Q: Which residue stands out at this site, and what are the starting sequences?

A: An aspartate in the middle of an acidic loop on the target, contacted by both chains of the binder. The target is a PRC-barrel domain-containing protein from Halobacteria, and the binder is an antibody Fv. Every structure and every change in binding discussed here is computed rather than measured.

Q: I have this target sequence: MATTITDDETGKPVVDSDGNQVGVVSSVEHGTAYIDPDPGITEKLMAKLGWGDSDEEDYPLQEARVQAVTDDEIRLRDL

And this starting design: VH: QVQLVQSGAEVKKPGSSVKVSCKASGGSSSSPFIHWVRQAPGQGLEWIGRINTVSGNTNYNQKFKGRATITADKSTSTAYMELSSLRSEDTAVYYCARYVVSGGEATYYWGQGTLVTVSS VL: QIQLTQSPSSLSASVGDRVTITCSASSSVSDVYWYQQKPGKAPKAWIYYSSRLQSGVPSRFSGSGSGTDYTLTISSLQPEDFATYYCQQSLETPLTFGGGTKVEIK

The predicted pose of the binder on its target:
């Protein structure tokens, strides 16, 4: 099954495999979702997602990390 | 606390249109989607469609064949569902619902419902 | 579209009985949500992510399943549990619901 990211994903919560919110989709560019991290996200989780060295507000979500895109949320694989 | 308050009951003639409103209040986080679901008397639940209130994008159940139009007004935090070319089979309670993820819990908050009766 | 088939469509049971409701999807889904609905009321969120109870839902309720097959179980039926229960999937649009299972007093 192909996981397809479209601009209809904007605003969706992004959750980890335990159901905890990681952030929200801020924009979609050419099939890549950019995520505004949840204010409560740990630096350890940020680093695991590859989001550790930017002074920007949003970060690209690697397609390989996506378990499912439902109508209500994006769910990540185990990290 | 998220609350969804819908407009009052309506009685309509076949061939006319109805526009139901859904005002969201309370709560601040999570999904931008406002869904519309209907339930005919004694029947199950049927999804009509939803709007992404951030992007303005909509998605509709094909069963409605362009009869349903969902819109939103960000300034009043209100979504609308308009159903045209009404038939007696459209008699139903129409619900709005909003998905929220907060505190490790995911839930749908439902409006109180709006009864639309289509009769000649 | 993904069809959800609930079974049974209705059942009669006594207070204290164990009740099991099934929800079968026509193709694999990520999970299901369960709702309780009483006459004249909007559906009430009951179980999310197939097995997690919403706040305030009694522990006698449980949910399980994966892929195409999901269940809601009431371990010891109480008078306030008489209602219609619906499953729902949100993996793909159109969002779809099971046909409902009406739980009645025997």
């Amino acid at each position: 099954m192909a996981t397809t990211i479209t601009d209809d994903e904007t605003g969706k919560p992004v959750v980890d495999s335990d159901g905890n919110q990681v952030g929200v989709v801020s924009s979609v560019e050419h099939g890549t979702a950019y995520i505004d991290p949840d204010p409560g996200i740990t630096e350890k989780l940020m680093a695991k997602l590859g989001w550790g060295d930017s002074d920007e507000e949003d970060y690209p979500l690697q397609e390989a990390r996506v378990q499912a895109v439902t109508d209500d949320e994006i769910r990540l694989r185990d990290l | 606390q998220v609350q969804l308050v819908q407009s009052g009951a309506e009685v309509k003639k076949p061939g006319s249109s109805v526009k139901v409103s859904c005002k969201a209040s309370g709560g601040s986080s999570s999904s931008p989607f406002i869904h519309w679901v209907r339930q005919a008397p004694g029947q199950g639940l049927e999804w009509i469609g939803r709007i992404n209130t951030v992007s303005g994008n909509t998605n509709y159940n094909q069963k409605f064949k362009g009869r349903a139009t969902i819109t939103a007004d960000k300034s009043t935090s209100t979504a609308y569902m308009e159903l045209s070319s009404l038939r007696s089979e459209d008699t139903a309670v129409y619900y709005c619902a909003r998905y929220v993820v907060s505190g490790g819990e995911a839930t749908y908050y439902w409006g109180q419902g709006t009864l639309v009766t289509v009769s000649s | 579209q993904i069809q959800l088939t609930q079974s049974p469509s209705s059942l009669s049971a006594s207070v204290g009985d164990r009740v099991t409701i099934t929800c079968s999807a026509s193709s694999s889904v990520s999970d299901v949500y369960w709702y309780q609905q009483k006459p004249g009321k909007a559906p009430k969120a009951w179980i999310y992510y197939s097995s997690r109870l919403q706040s305030g839902v009694p522990s006698r309720f449980s949910g399980s399943g994966s892929g195409t097959d999901y269940t809601l179980t009431i371990s010891s039926l109480q008078p306030e549990d008489f209602a219609t229960y619906y499953c729902q999937q949100s993996l793909e649009t159109p969002l779809t619901f099971g046909g409902g299972t009406k739980v009645e007093i025997k």

How do they meet?

A: H: and L: mark the binder's heavy and light chains, target residues have no prefix, and numbering is sequential along each chain. That aspartate, Asp72, hydrogen-bonds with H:His35, H:Tyr108 and L:Ser90. On either side, Asp71 forms a salt bridge with H:Arg50, and Glu73 hydrogen-bonds with H:Tyr99 and L:Tyr49. Each variant is built on and compared with the working design, the best so far.

Q: Does H:R50K with L:L95I give the target a stronger partner than the starting design?

A: No, a predicted equivalent, so neither mutation is kept. In CDR-H2, H:Arg50 forms salt bridges with Asp8 and Asp71, whereas lysine, with its smaller charged group, holds only Asp71. In CDR-L3, isoleucine rests against Asp71 as leucine does, though L:Thr93 loses its contact there. The bridge to Asp8 seems dispensable.

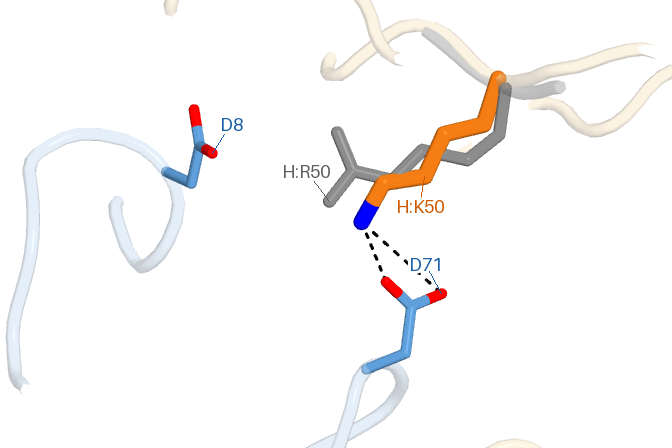
H:R50K beside Asp8 and Asp71, with the old side chain gray, the new one orange and target residues blue. Each close-up shows one of several predicted models, with close polar atoms joined by dashes; the description keeps to bonds found in a majority of the models.

Q: True or false: H:N52G changes binding very little.

A: True, as modelled, and the working design stays. H:Asn52 in CDR-H2 hydrogen-bonds to the backbone of Asp8 and Thr10, while glycine makes no lasting contact. Meanwhile H:Asn57 gains a hydrogen bond to Asp8 and H:Val101 meets Val15, which may offset the loss.

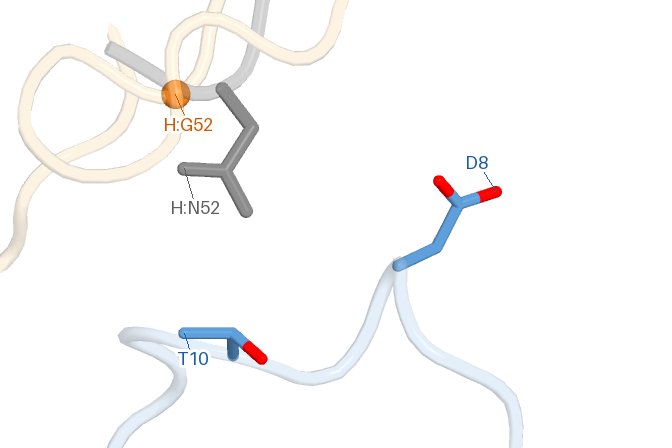
H:N52G with target residues Asp8 and Thr10.

Q: If L:L95Y were made, would you call the result a stronger or weaker binder?

A: Weaker, by prediction, so leucine stays. L:Leu95 lies against Asp71, and with tyrosine the complex has no reliable arrangement from which to read new contacts. Since isoleucine is tolerated alongside H:R50K, a reasonable inference is that the space suits an aliphatic side chain but not a long aromatic one.

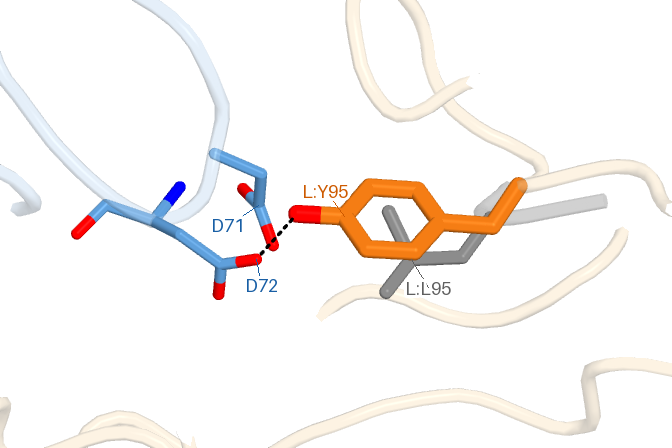
L:L95Y with target residues Asp71 and Asp72.

Q: Tell me what H:S31Y with L:S90I does to affinity.

A: It lowers predicted affinity, and both are dropped. H:Ser31 in CDR-H1 only grazes Gly11, Pro13 and Asp72. L:Ser90 in CDR-L3 hydrogen-bonds to Asp72 and, backbone to backbone, to Asp71. The variant cannot be placed with confidence. Replacing a hydroxyl with branched hydrocarbon beside an aspartate could be costly, but either mutation may be responsible.

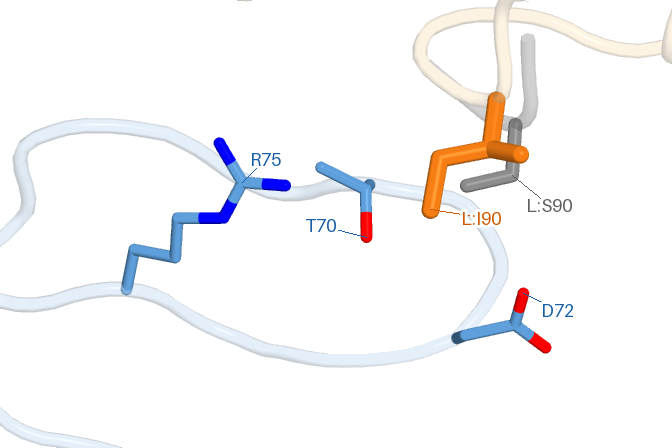
L:S90I with target residues Thr70, Asp72 and Arg75.

Q: For the H:F33W variant, which way does binding move?

A: Downward: computed binding deteriorates, and the mutation is set aside. H:Phe33 in CDR-H1 leans on Lys12, while the tryptophan variant has no dependable binding geometry. Its larger ring system may be more than this spot can accommodate.

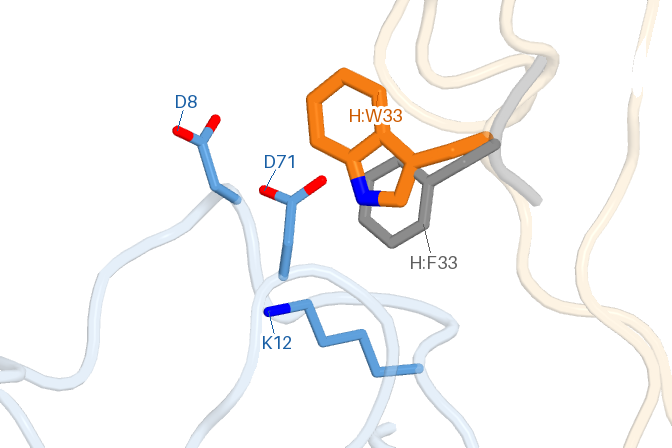
H:F33W with target residues Asp8, Lys12 and Asp71.

Q: Does H:Y99L give the target a stronger partner?

A: No, a weaker one is predicted, so tyrosine stays. H:Tyr99 in CDR-H3 sits against Asp72 and hydrogen-bonds to Glu73. Leucine has neither the ring nor the hydroxyl, and its contacts are uncertain. In its present form, the interface appears to depend on something tyrosine supplies.

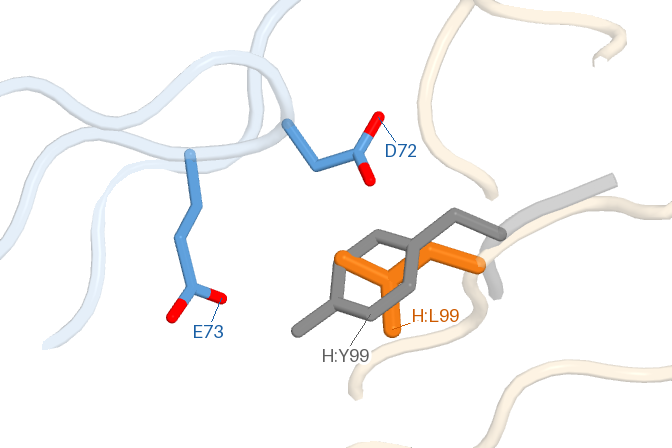
H:Y99L with target residues Asp72 and Glu73.

Q: True or false: H:N57D makes little difference to binding.

A: True in the prediction, and it is not carried forward. H:Asn57 in CDR-H2 just brushes Asp7 and Asp8 on a target helix. Aspartate presses against Asp8, bringing negative charges together, while H:Val101 picks up Val15. The added packing may balance the repulsion.

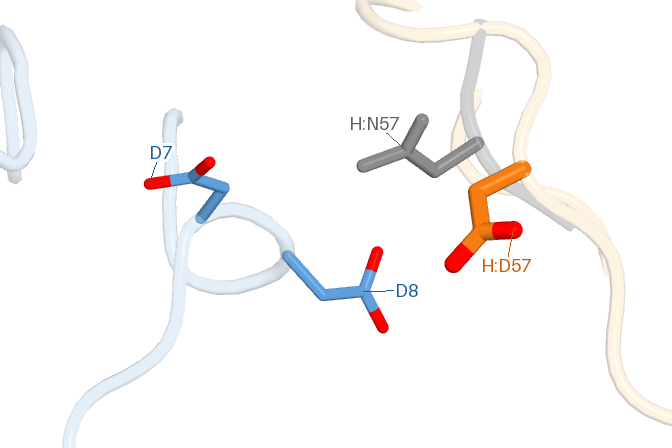
H:N57D with target residues Asp7 and Asp8.

Q: Would H:Y99L together with L:S30V make a stronger or weaker binder?

A: A weaker one, as modelled, and the pair is dropped. L:Ser30 in CDR-L1 makes only glancing contact with Thr70 and Arg75, while H:Tyr99 engages Asp72 and Glu73. No trustworthy arrangement emerges for the variant. H:Y99L is unfavorable alone in this design, so the result says little about the valine.

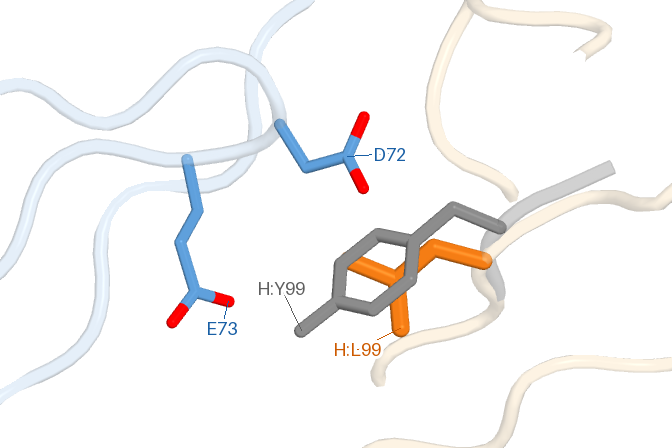
H:Y99L, from the variant with L:S30V, beside Asp72 and Glu73.

Q: What does H:Y99H do to affinity?

A: It leaves predicted affinity about unchanged, so the working design stands. Histidine keeps the packing against Asp72 but lacks the hydrogen bond to Glu73, and H:Val101 gains Val15. Set beside leucine, this suggests that a flat, polar ring matters more here than that particular bond.

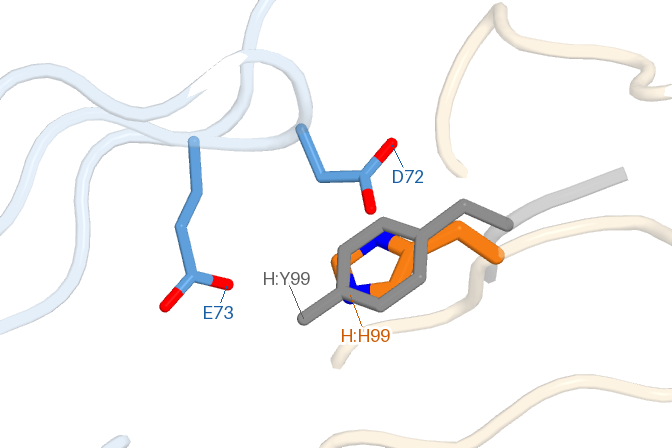
H:Y99H with target residues Asp72 and Glu73.

Q: For H:Y99L with H:V101I, what is the direction of any change?

A: Downward: binding is expected to deteriorate, and neither is kept. H:Val101, also in CDR-H3, rests on Pro13, but the variant's contacts cannot be assigned reliably. The larger isoleucine evidently fails to make up for replacing the tyrosine beside Asp72 and Glu73.

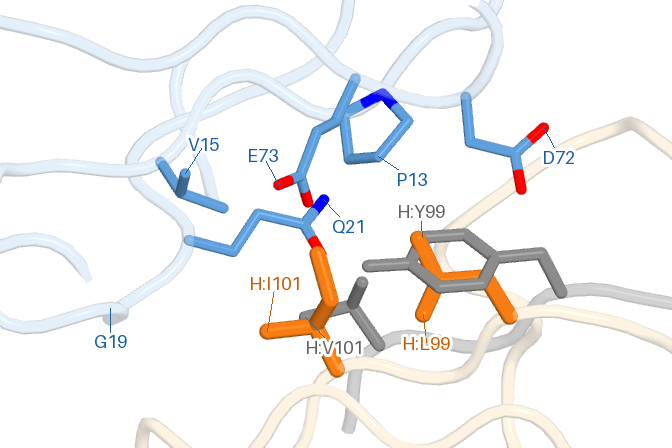
H:V101I and H:Y99L with Pro13, Val15, Gly19, Gln21, Asp72 and Glu73.

Q: Does H:N52S with H:Y99N give the target a stronger partner?

A: No, a weaker one by prediction, so both are discarded. The original residues hydrogen-bond to the backbone of Asp8 and Thr10 and to Glu73, respectively; how the variant sits is unclear. Because H:Asn52 tolerates even glycine, suspicion falls on losing the ring of H:Tyr99, though neither mutation is isolated.

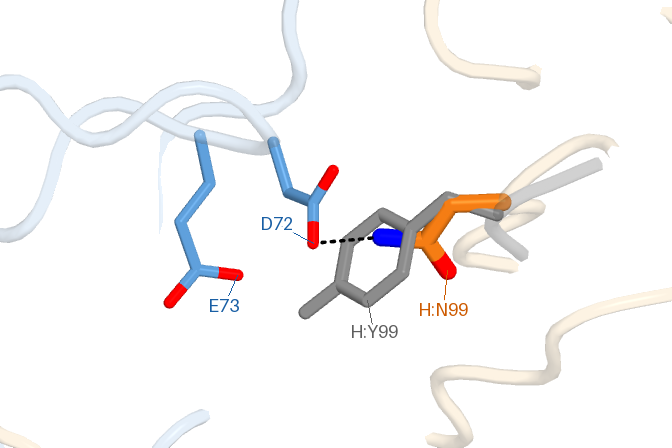
H:Y99N with target residues Asp72 and Glu73.

Q: True or false: L:R52K changes binding very little.

A: True, as computed, and arginine stays. Lysine at this CDR-L2 position reproduces arginine's hydrogen bond to the backbone of Asp18, and H:Val101 again gains Val15. Either long, positively charged donor seems able to reach that loop.

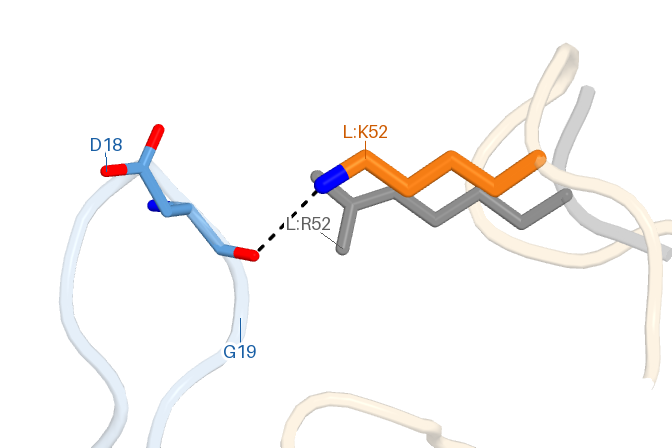
L:R52K with target residues Asp18 and Gly19.

Q: If H:F33I were made, would the binder be stronger or weaker?

A: Stronger, by prediction, and this becomes the working design. Where phenylalanine leans on Lys12, isoleucine only skims Lys12, Asp71 and Asp72, and H:Arg50 now lies near the like-charged Lys12. Those contacts do not explain the gain. With tryptophan unfavorable, one possibility is that less bulk lets the surrounding interface settle better.

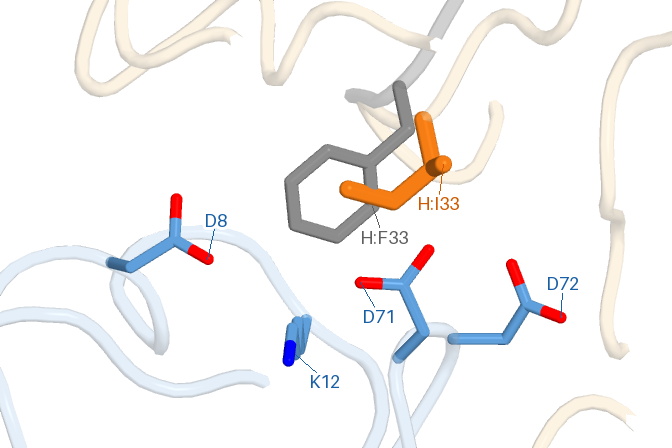
H:F33I with target residues Asp8, Lys12, Asp71 and Asp72.

Q: Tell me what H:N57I does to affinity.

A: It raises predicted affinity and joins H:F33I in the working design. Before this mutation, H:Asn57 has come to touch and hydrogen-bond with Asp8. Isoleucine gives up that bond but lies against both Asp7 and Asp8. Even acidic residues offer carbon atoms to pack against, and covering more of this helix without adding negative charge may be what helps.

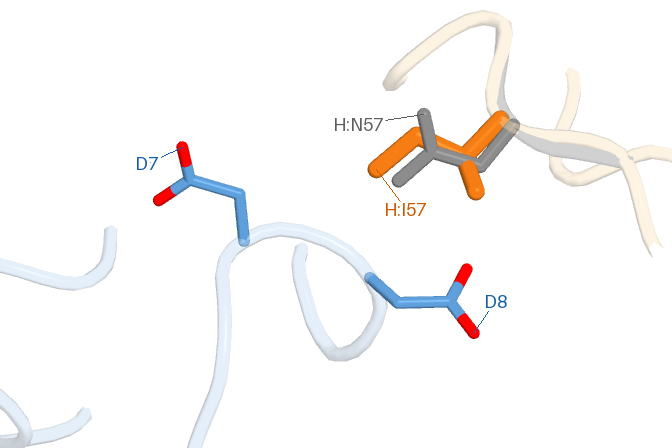
H:N57I with target residues Asp7 and Asp8.

Q: For H:I33T with H:N52Y, which way does binding move?

A: In neither direction, as modelled, so the pair is not adopted. Threonine, like H:Ile33, makes only faint contact, in its case with Pro13 and Asp72. Tyrosine trades the backbone bonds to Asp8 and Thr10 for one to Asp71, and lies along Gly11 and Lys12.

Elsewhere, H:Ser55 gains packing and a backbone hydrogen bond at Thr10, and H:Val101 reaches Gly19. H:Pro32 leaves Gly11, and H:Arg50 loses both its bridge to Asp8 and its closeness to Lys12. Gains and losses apparently cancel.

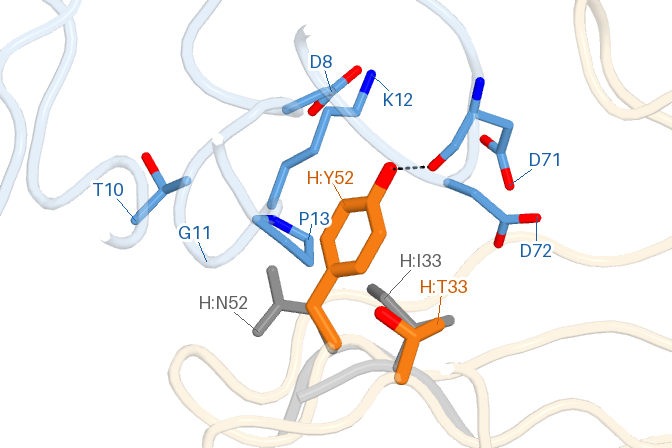
H:N52Y and H:I33T, with the old binder laid onto the new pose, beside Asp8, Thr10, Gly11, Lys12, Pro13, Asp71 and Asp72.

Q: Does H:Y99L give the target a stronger partner than the current working design?

A: No, a predicted equivalent, and tyrosine stays. Leucine keeps the contact with Asp72 but loses the packing and hydrogen bond at Glu73. H:Ser31 gains a bond to the backbone of Asp72, H:His35 packs against that residue, and H:Val101 leaves Pro13. The same mutation is unfavorable in the starting design, so H:F33I and H:N57I may together make the interface less reliant on this ring.

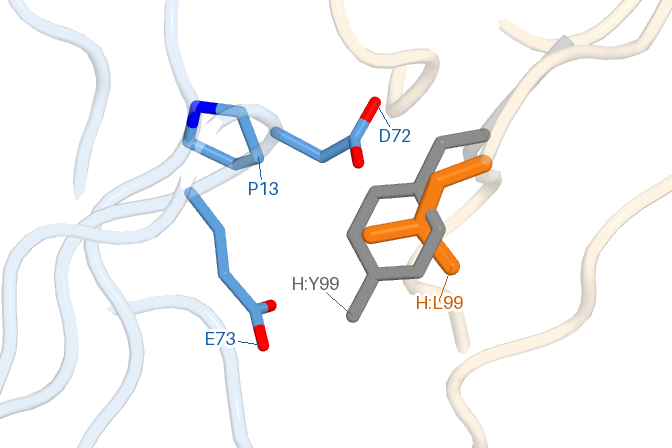
H:Y99L with target residues Pro13, Asp72 and Glu73.

Q: True or false: H:S55T with L:S30V changes binding very little.

A: False; predicted binding improves, and both enter the working design. H:Ser55 in CDR-H2 hardly reaches Asp7 and Asp8, whereas threonine settles against Thr10, a contact H:Val54 gives up. L:Ser30 only grazes Thr70 and Arg75, whereas valine meets the nonpolar Met1 and Ala68. Both plausibly fill loosely occupied space, but neither can take the credit alone.

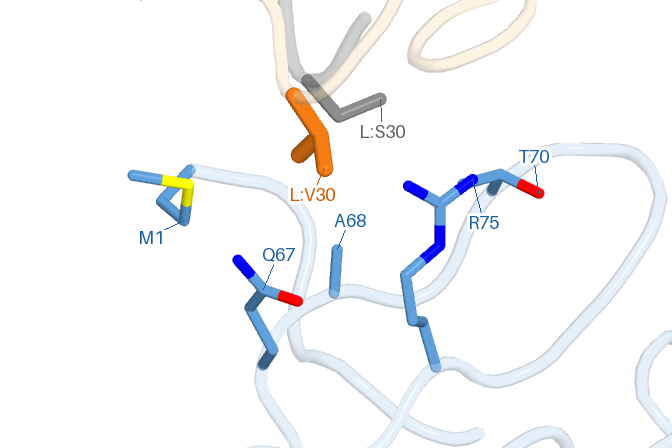
L:S30V with target residues Met1, Gln67, Ala68, Thr70 and Arg75.

Q: Would H:V101I make a stronger or weaker binder?

A: Neither; predicted binding is comparable, and valine stays. H:Val101 now covers Pro13 and Val15 on a target strand, while isoleucine holds only Pro13. The extra carbon seems to find no useful surface.

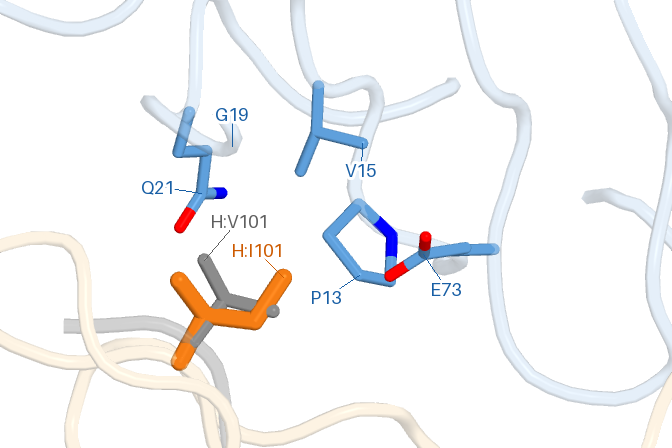
H:V101I with target residues Pro13, Val15, Gly19, Gln21 and Glu73.

Q: Which design ranks highest overall?

A: The one carrying H:F33I, H:S55T, H:N57I and L:S30V. It is predicted to bind far better than the start, and its interface is modelled with confidence. Its sequence is: VH: QVQLVQSGAEVKKPGSSVKVSCKASGGSSSSPIIHWVRQAPGQGLEWIGRINTVTGITNYNQKFKGRATITADKSTSTAYMELSSLRSEDTAVYYCARYVVSGGEATYYWGQGTLVTVSS VL: QIQLTQSPSSLSASVGDRVTITCSASSSVVDVYWYQQKPGKAPKAWIYYSSRLQSGVPSRFSGSGSGTDYTLTISSLQPEDFATYYCQQSLETPLTFGGGTKVEIK

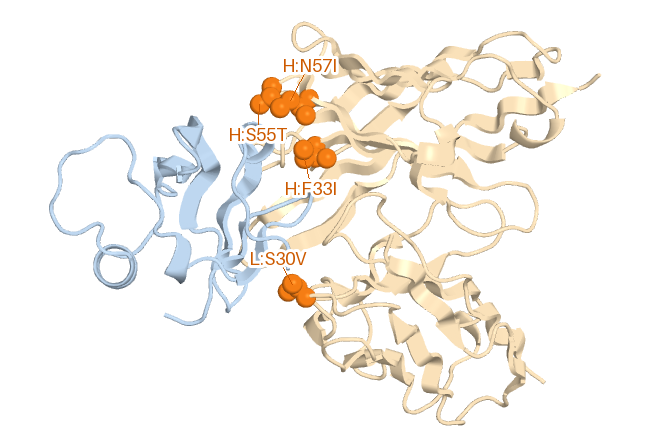
The whole final complex, with the target pale blue, the binder pale orange and side chains that differ from the start as orange spheres.

Q: What does this target want from a binder?

A: The predictions favor polar partners around the acidic loop: a positive charge at H:50 for Asp71, H:His35 and H:Tyr108 for Asp72, and L:Tyr49 and H:Tyr99 for Glu73. Small L:Ser90 pairs with the loop's backbone, with aliphatic L:Leu95 alongside. Farther out, L:Asp31 pairs with Arg75, and arginine or lysine at L:52 reaches the backbone of Asp18. Several of these residues are never varied, so their importance is inferred from contacts alone.

Around that center, the predictions favor compact, branched side chains: isoleucine at H:33 by Lys12, isoleucine at H:57 over Asp7 and Asp8, and, judged as a pair, threonine at H:55 on Thr10 and valine at L:30 on Met1 and Ala68. Valine suffices at H:101, and H:52 appears accommodating.

They argue against large aromatics at H:33 and L:95, and against combining H:S31Y with L:S90I. A polar ring is the safer choice at H:99, where leucine is tolerated only once other parts of the interface have improved.